# Reshaping a minibinder against a DUF2218 protein

The target is a DUF2218 domain-containing protein from Donghicola, and the sequence used here may be just one domain of it. The binder is an 84-residue minibinder. All structures and binding effects described here are computed, and none has been measured.

Target sequence: MKTFTIFRTDNASRYLQQLCKHFQHKTEVVFTATEGRCVFDVATAQMIAGDDLLKVTIEAEDAAGLERGQNVIWKHLERFAFRESLPAPDWQIV

Starting binder sequence: MTAIEWAQAAYDENKEAIEELIKDKKTPSFIRNPLSRFRRGIRAARENGEEKAAEAIAPLGYDEEELLQLAVLALDLIEDYLNQ

The predicted pose of the binder on its target:
């Protein structure tokens, strides 16, 4: 099962790297300045940073894993993005 | 607000929990050590005044981003350990 969201921000690469640096202490993470993949226990997150957007895709086996992956990403992004008020994500089914 | 200021606020909001976890000998080292590093960074950031905070944490091996990373990790550890 897959969902995605797009965050509109000029700081997408910074947030991608902050998220990946944080999660690499806990799980398998591979990233560059513009692409990232985090493998959590119940979900996988993929991130792509453009100039004005951060796209996040969550994949899991079931709805509970999707929700946990979505919430983990949003909770931490909200902390790193303390200088701006990003709207809460609207996750779309792939 | 700067990354150091955000980290200081996170520490202040959770200071009692952090101090208790560091002091308690039953706290696992994978929790105690990051919290101790966070506390040490905050104390260093404060000892020489706000304008010298970034310079004061450099000898610990931290820049502003690493202190922010420690703060976010500390919040996770506190939530996971105390809310079980």
């Amino acid at each position: 099962m897959k969902t995605f969201t797009i965050f509109r921000t000029d700081n997408a690469s910074r947030y991608l790297q902050q998220l990946c640096k944080h999660f690499q202490h806990k799980t398998e993470v591979v990233f560059t300045a513009t692409e990232g993949r985090c493998v959590f226990d119940v979900a996988t997150a993929q991130m792509i940073a453009g100039d004005d957007l951060l796209k996040v895709t969550i994949e899991a086996e079931d709805a509970a894993g999707l929700e946990r992956g979505q919430n983990v990403i949003w909770k931490h992004l909200e902390r790193f993005a303390f200088r701006e008020s990003l709207p809460a994500p609207d996750w779309q089914i792939v | 607000m700067t990354a150091i200021e955000w980290a200081q606020a996170a520490y202040d909001e959770n200071k009692e929990a952090i101090e208790e976890l560091i002091k308690d000998k039953k706290t696992p080292s994978f929790i105690r050590n990051p919290l101790s590093r966070f506390r040490r960074g905050i104390r260093a950031a404060r000892e020489n005044g706000e304008e010298k905070a970034a310079e004061a944490i450099a000898p610990l091996g931290y820049d502003e981003e690493e202190l922010l990373q420690l703060a976010v990790l500390a919040l996770d550890l506190i939530e996971d350990y105390l809310n079980q």

The site on the target is mostly helical, with Gln18, Lys21, His22 and Lys26 along one stretch and Lys75, His76, Arg79 and Phe80 along another. Phe82 and Arg83 follow in a loop. This surface mixes positive charges with aromatic rings.

The starting binder meets it mainly through its fourth helix, using Glu65, Leu68, Gln69, Val72, Leu75, Asp76 and Glu79. Met1 and the first helix's Trp6 also make contact. In each trial, a script alters the best design so far, and the variant is compared with that design.

## p.Trp6Gln

How does the p.Trp6Gln variant fare against the target? It is predicted to fare far worse than the starting design.

The binder's Trp6 lies against the target's Arg79 and Phe82. Tryptophan's broad indole ring system suits both an aromatic neighbor and arginine's flat, charged tip. With glutamine, no reliable bound arrangement emerges, plausibly because a small amide cannot cover the same surface. Trp6 stays.

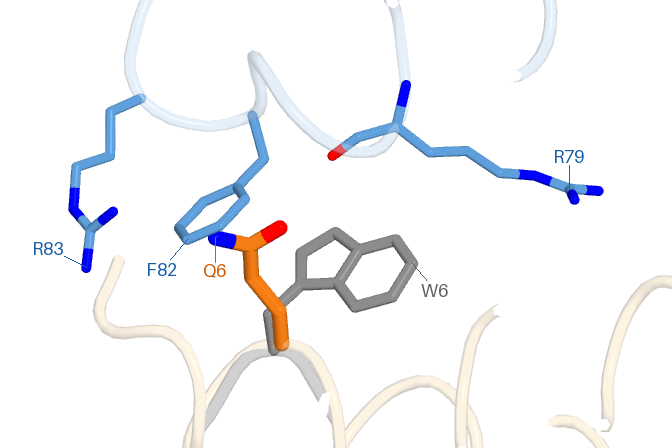
The p.Trp6Gln variant laid onto the earlier design's pose near target Arg79, Phe82 and Arg83, with the old side chain gray, the new one orange and target residues blue. Only one of the repeated predictions is pictured each time, with dashes for its possible hydrogen bonds; the discussion ignores those that don't recur across predictions.

## p.Trp6Asp and p.Glu65Ser

Does the variant carrying p.Trp6Asp and p.Glu65Ser lose affinity? Yes, the predicted loss is large.

Besides removing the indole, this trial shortens the binder's Glu65, which touches and hydrogen-bonds to the target's Gln18. Serine may be too short to do the same. The variant cannot be placed on the target with confidence, and the loss cannot be divided between the two replacements. Neither is kept.

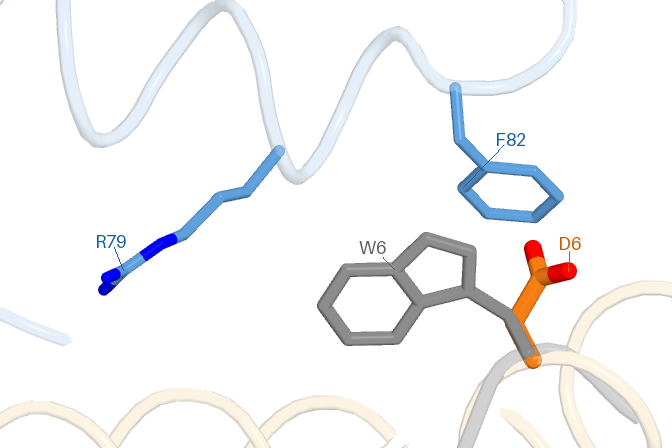
The p.Trp6Asp replacement near target Arg79 and Phe82, with the variant laid onto the earlier design's pose.

## p.Leu75Phe

Can p.Leu75Phe be regarded as beneficial for engaging the target? No, it is predicted to be highly detrimental.

Leu75, on the binder's fourth helix, rests against the target's Arg79. An aromatic ring can pair well with arginine, yet this variant has no dependable binding geometry. Perhaps the larger, stiffer phenylalanine does not fit the space that leucine fills. Leu75 remains.

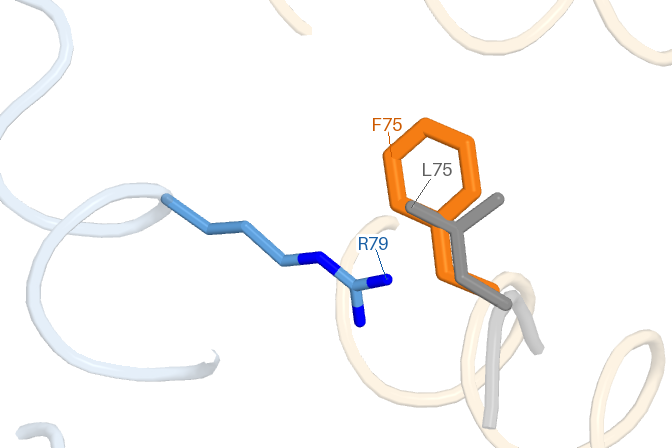
A close-up of p.Leu75Phe with target Arg79.

## p.Leu73Tyr

Is the p.Leu73Tyr variant predicted to bind more strongly? Yes, it appears to, and it becomes the best design so far.

Leu73, also on the binder's fourth helix, only grazes the target's His22 and Lys26. Tyrosine settles against both and reaches His25 as well. These are polar neighbors, so one possible reading is that the spot prefers a side chain with a polar group to pure hydrocarbon. Tyr73 is carried forward.

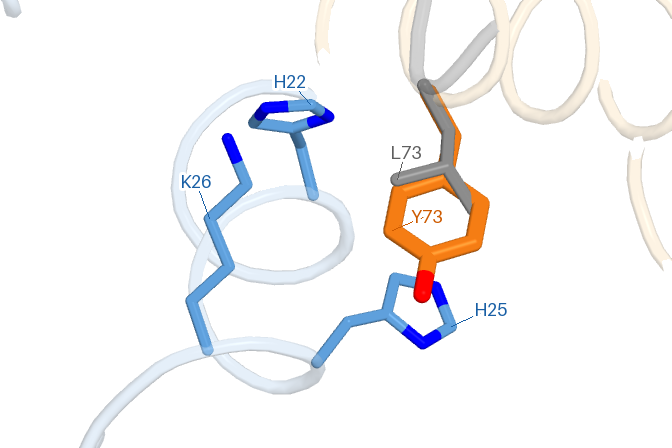
A close-up of p.Leu73Tyr with target His22, His25 and Lys26.

## p.Trp6Phe and p.Glu65Asp

Would you keep or drop the variant with p.Trp6Phe and p.Glu65Asp? Drop it, since predicted binding suffers greatly.

Both replacements preserve chemical character while shrinking the side chain. The binder's Phe6 still meets the target's Phe82 but no longer touches Arg79. Asp65, one carbon shorter than glutamate, loses the hydrogen bond to the target's Gln18 and finds no lasting partner. The binder's Gln69 gains contact with the target's Lys21, evidently without compensating. Reach may matter at both positions, though this trial cannot separate them.

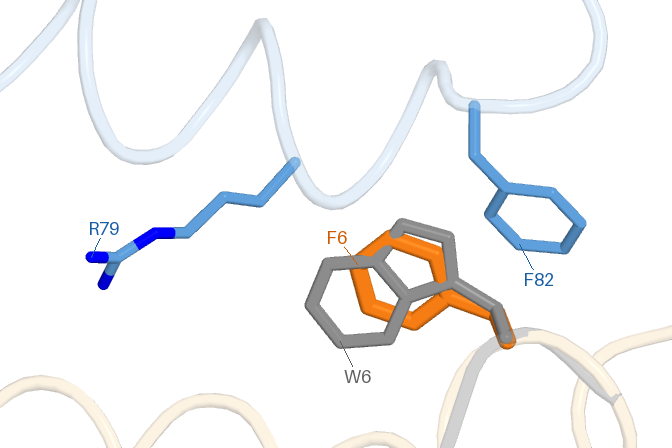
A close-up of p.Trp6Phe with target Arg79 and Phe82.

## p.Gln69Phe

Is p.Gln69Phe likely to strengthen binding? No, it probably weakens it.

The binder's Gln69 hydrogen-bonds to the backbone of the target's Gln18 and leans on Phe80. Phenylalanine touches Gln18, Lys21 and Phe80, but its side chain cannot form that hydrogen bond. The binder's Glu65, a helical turn away, also loses its close packing with Gln18. A well-placed polar bond seems to be worth more here than added nonpolar surface, and Gln69 stays.

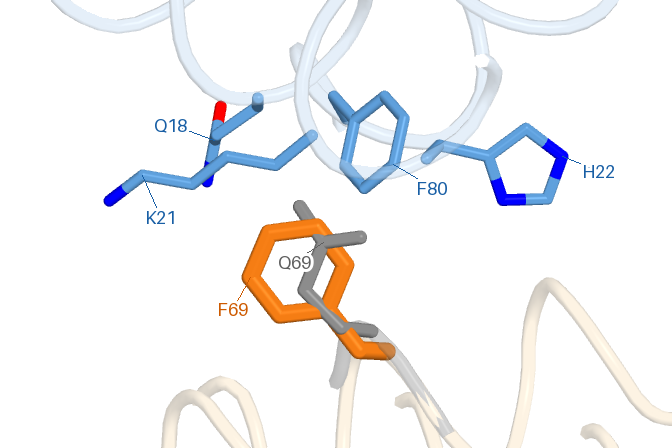
A close-up of p.Gln69Phe with target Gln18, Lys21, His22 and Phe80.

## p.Trp6Glu

How does p.Trp6Glu compare with the best design so far? It fares far worse in the prediction.

A negative charge at binder position 6 might seem a natural partner for the target's Arg79. But tryptophan also covers the target's Phe82, for which a carboxylate is a poor neighbor. No convincing complex emerges, suggesting that opposite charge cannot stand in for the ring's surface. The replacement is discarded.

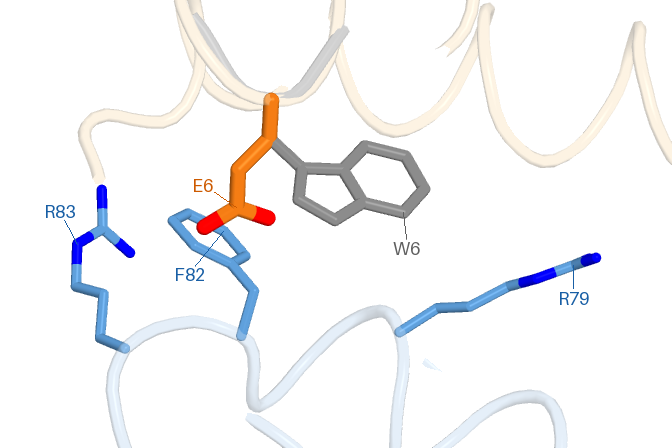
The p.Trp6Glu variant laid onto the earlier design's pose near target Arg79, Phe82 and Arg83.

## p.Leu68Trp

Does the p.Leu68Trp variant lose affinity for the target? Yes, it is expected to lose a great deal.

Leu68, on the binder's fourth helix, nestles against the target's Phe80 and Phe82, a good nonpolar match. Tryptophan is also hydrophobic but much bulkier, and with it the binder's placement becomes uncertain. Crowding against the two rings is a reasonable guess. Leu68 is retained.

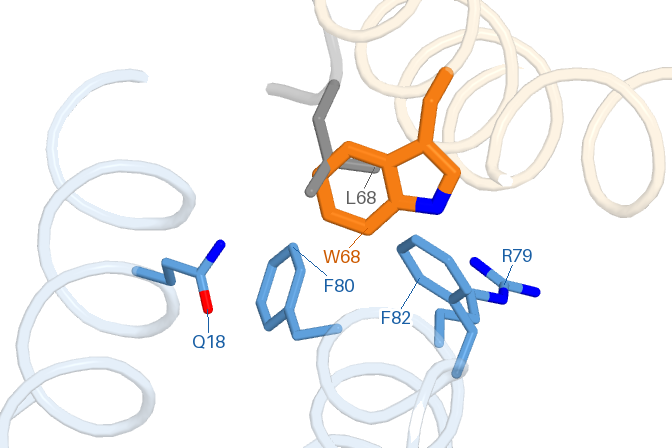
A close-up of p.Leu68Trp with target Gln18, Arg79, Phe80 and Phe82.

## p.Tyr73His

Does p.Tyr73His benefit engagement of the target? No, it is predicted to make little difference.

The binder's Tyr73 lies against the target's His22, His25 and Lys26, while the smaller histidine merely brushes His22 and Lys26. Since that retreat costs little, tyrosine's extra contact is unlikely to be the whole reason for its advantage over leucine. Polar character, which histidine shares, remains a possible explanation. With no clear gain, the design keeps Tyr73.

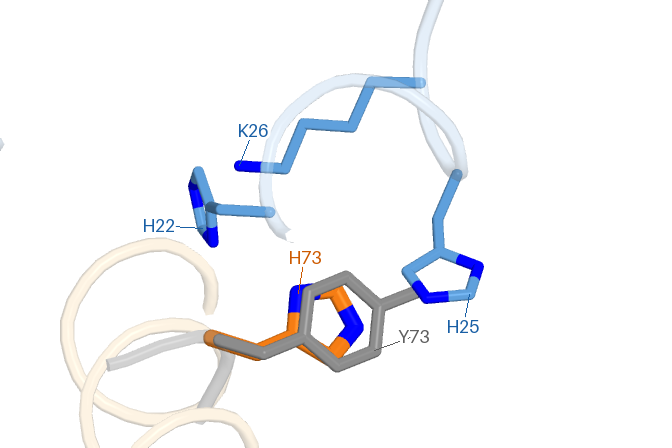
A close-up of p.Tyr73His with target His22, His25 and Lys26.

## p.Glu79Thr

Is the p.Glu79Thr variant predicted to bind more strongly? No, it appears to bind more weakly.

Glu79, on the binder's fourth helix, forms salt bridges with the target's Lys75 and Arg79. Threonine is short and neutral, and holds no consistent contact with the target. Although the binder's Gln69 picks up the target's Lys21, the missing charge pairs probably count for more. Glu79 stays.

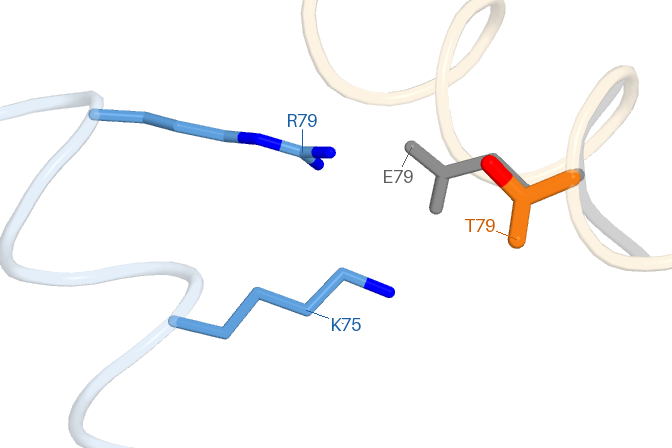
A close-up of p.Glu79Thr with target Lys75 and Arg79.

## p.Ala3Asp

Should p.Ala3Asp be kept or dropped? It should be dropped, as computed binding falls sharply.

Ala3, on the binder's first helix, makes only glancing contact with the target's Phe82 and Arg83, yet aspartate leaves the complex poorly defined. Such light contacts do not readily explain so large a loss. A charge may be unwelcome beside Phe82, even with an arginine nearby.

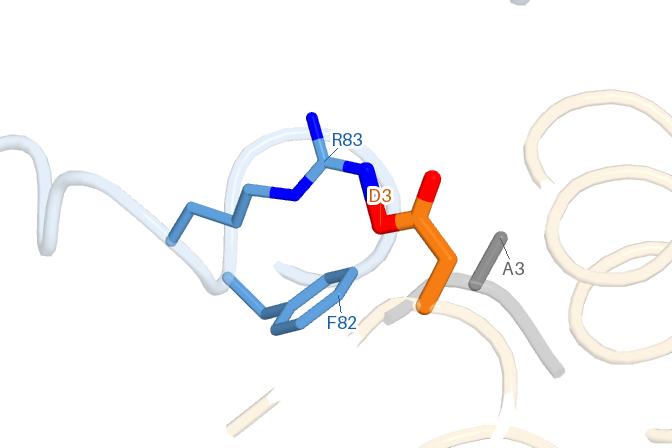
A close-up of p.Ala3Asp with target Phe82 and Arg83.

## p.Asp76His

Is p.Asp76His likely to strengthen binding? No, it probably weakens it severely.

In the best design so far, the binder's Asp76 hydrogen-bonds to the target's His22 and His76 and forms salt bridges with Lys26, Lys75 and Arg79. Its compact carboxylate thus links both helical stretches of the site. Histidine is larger and lacks the negative charge, which may be why no trustworthy bound structure is found. Asp76 is kept.

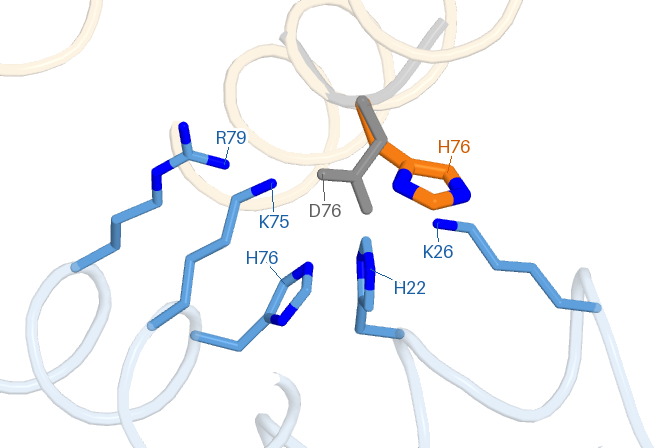
The p.Asp76His variant laid onto the earlier design's pose near target His22, Lys26, Lys75, His76 and Arg79.

## p.Asp76Thr

How does the p.Asp76Thr variant fare against the target? It is modelled as far worse than the best design so far.

Threonine is close to aspartate in size and can form hydrogen bonds, but it cannot make salt bridges to the target's lysines and arginine. Again the binder has no clear placement. With both a larger and a similarly sized substitute faring badly, negative charge looks like the key property at binder position 76. Aspartate remains.

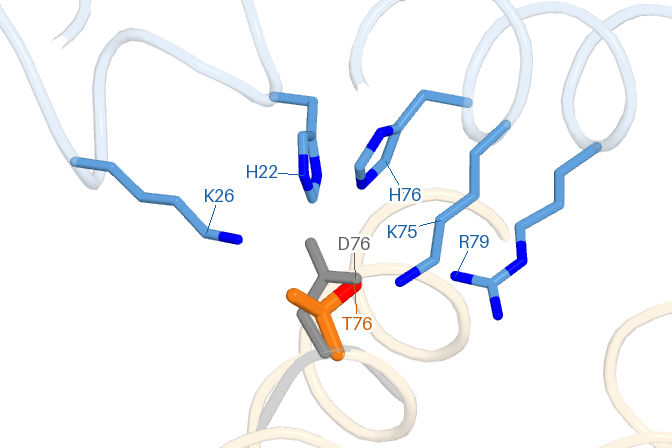
The p.Asp76Thr variant laid onto the earlier design's pose near target His22, Lys26, Lys75, His76 and Arg79.

## p.Val72Thr

Does p.Val72Thr cost affinity? Yes, the predicted cost is large.

Val72 sits in the middle of the binder's contact face, against the target's His22, Arg79 and Phe80. Threonine has nearly the same shape, with a hydroxyl in place of one methyl. It keeps His22 and Phe80 but loses Arg79. Enclosing a hydroxyl without a good hydrogen-bond partner is generally costly, and that may be happening here. Val72 stays.

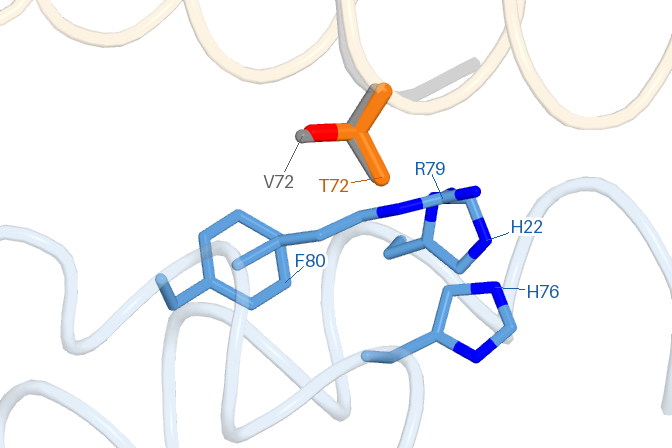
A close-up of p.Val72Thr with target His22, His76, Arg79 and Phe80.

## p.Trp6Leu

Can p.Trp6Leu be considered beneficial? No, the prediction marks it as very harmful.

Leucine keeps binder position 6 hydrophobic, but the variant finds no credible fit on the target. Greasiness alone therefore seems insufficient. Every variant lacking Trp6 fares far worse, consistent with a need for a broad ring system spanning the target's Arg79 and Phe82. Tryptophan is retained.

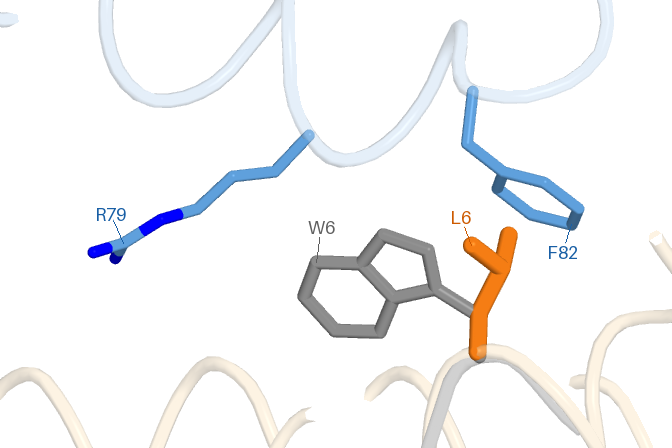
The p.Trp6Leu variant laid onto the earlier design's pose near target Arg79 and Phe82.

## p.Gly41Leu

Is the p.Gly41Leu variant predicted to bind more strongly? Yes, it appears to, and it takes over as the best design so far.

Position 41 lies in the binder's second helix, where neither glycine nor leucine makes sustained contact with the target. Elsewhere, the binder's Tyr73 loses contact with the target's His22, so the interface does not explain the gain. Leucine favors helices much more than glycine does and may steady the binder's own fold. Leu41 is carried forward.

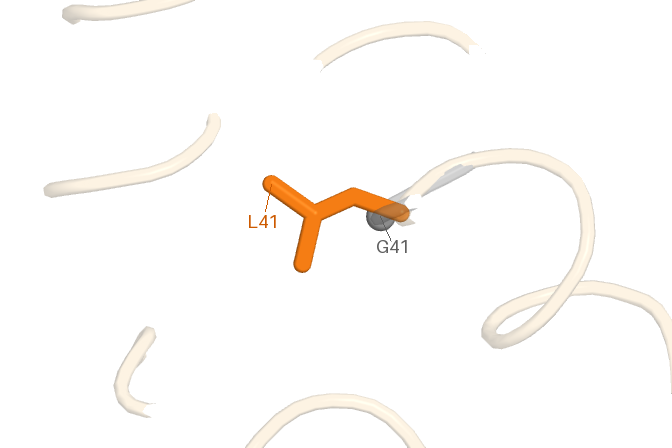
A close-up of p.Gly41Leu, with no target residue near enough to be drawn.

## p.Glu66Gly and p.Tyr73Thr

Would you keep or drop the variant with p.Glu66Gly and p.Tyr73Thr? Keep it, because predicted binding improves.

Both positions are on the binder's fourth helix. Position 66 has no regular contact with the target as either glutamate or glycine. Tyr73 by now rests only on the target's Lys26, and threonine gives that up for a faint touch on His22. These contacts do not account for the improvement, and neither replacement can be credited alone. Both are carried forward.

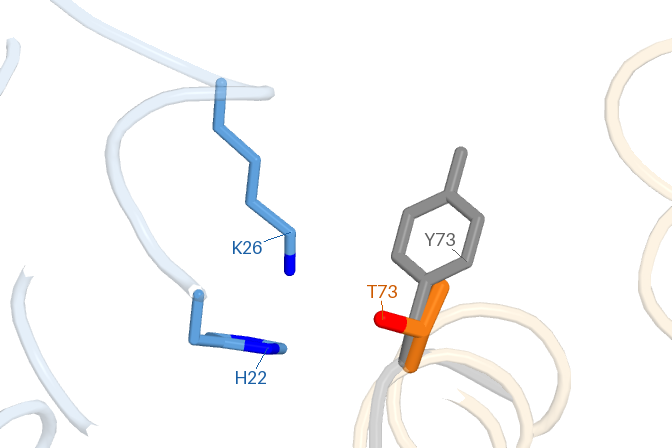
A close-up of p.Tyr73Thr with target His22 and Lys26.

## The resulting design

The overall best design differs from the start by p.Gly41Leu, p.Glu66Gly and p.Leu73Thr. It is predicted to bind far better, with a confidently modelled interface whose main contact residues are all inherited from the starting binder.

Final binder sequence: MTAIEWAQAAYDENKEAIEELIKDKKTPSFIRNPLSRFRRLIRAARENGEEKAAEAIAPLGYDEEGLLQLAVTALDLIEDYLNQ

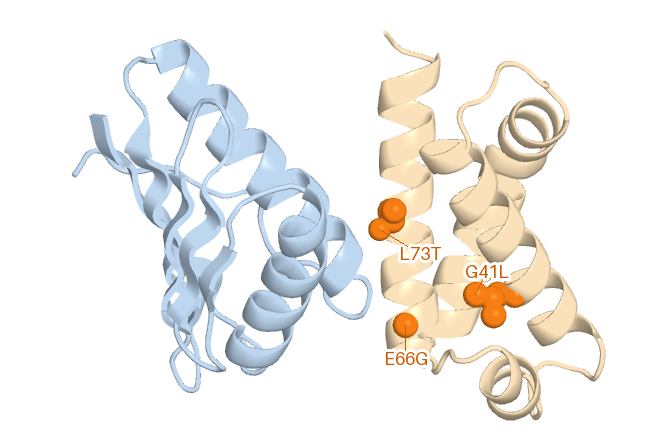
The whole final complex, with the target pale blue, the binder pale orange and the side chains that differ from the start shown as orange spheres.

## What this target wants from a binder

The predictions favor a closely fitted nonpolar patch around the target's Arg79, Phe80 and Phe82. On the binder, that means tryptophan at position 6, leucines at 68 and 75, and valine at 72, with a small, uncharged Ala3 beside Phe82.

Next to that patch, they favor negative charge: binder Asp76 among the target's histidines and basic residues, and binder Glu79 facing the target's Lys75 and Arg79. At the other end, binder Gln69 supplies a hydrogen bond to the backbone of the target's Gln18. Binder Glu65 also bonds to Gln18, though its contribution is never tested alone.

The changes to avoid, by these predictions, are shrinking Trp6, putting bulky rings at 68, 69 or 75, adding polarity at 3 or 72, and removing either charge at 76 or 79. The room for improvement lies at the rim and beyond, where binder position 73 accepts several polar side chains and a helix-friendly leucine at 41 is favored without any steady contact with the target.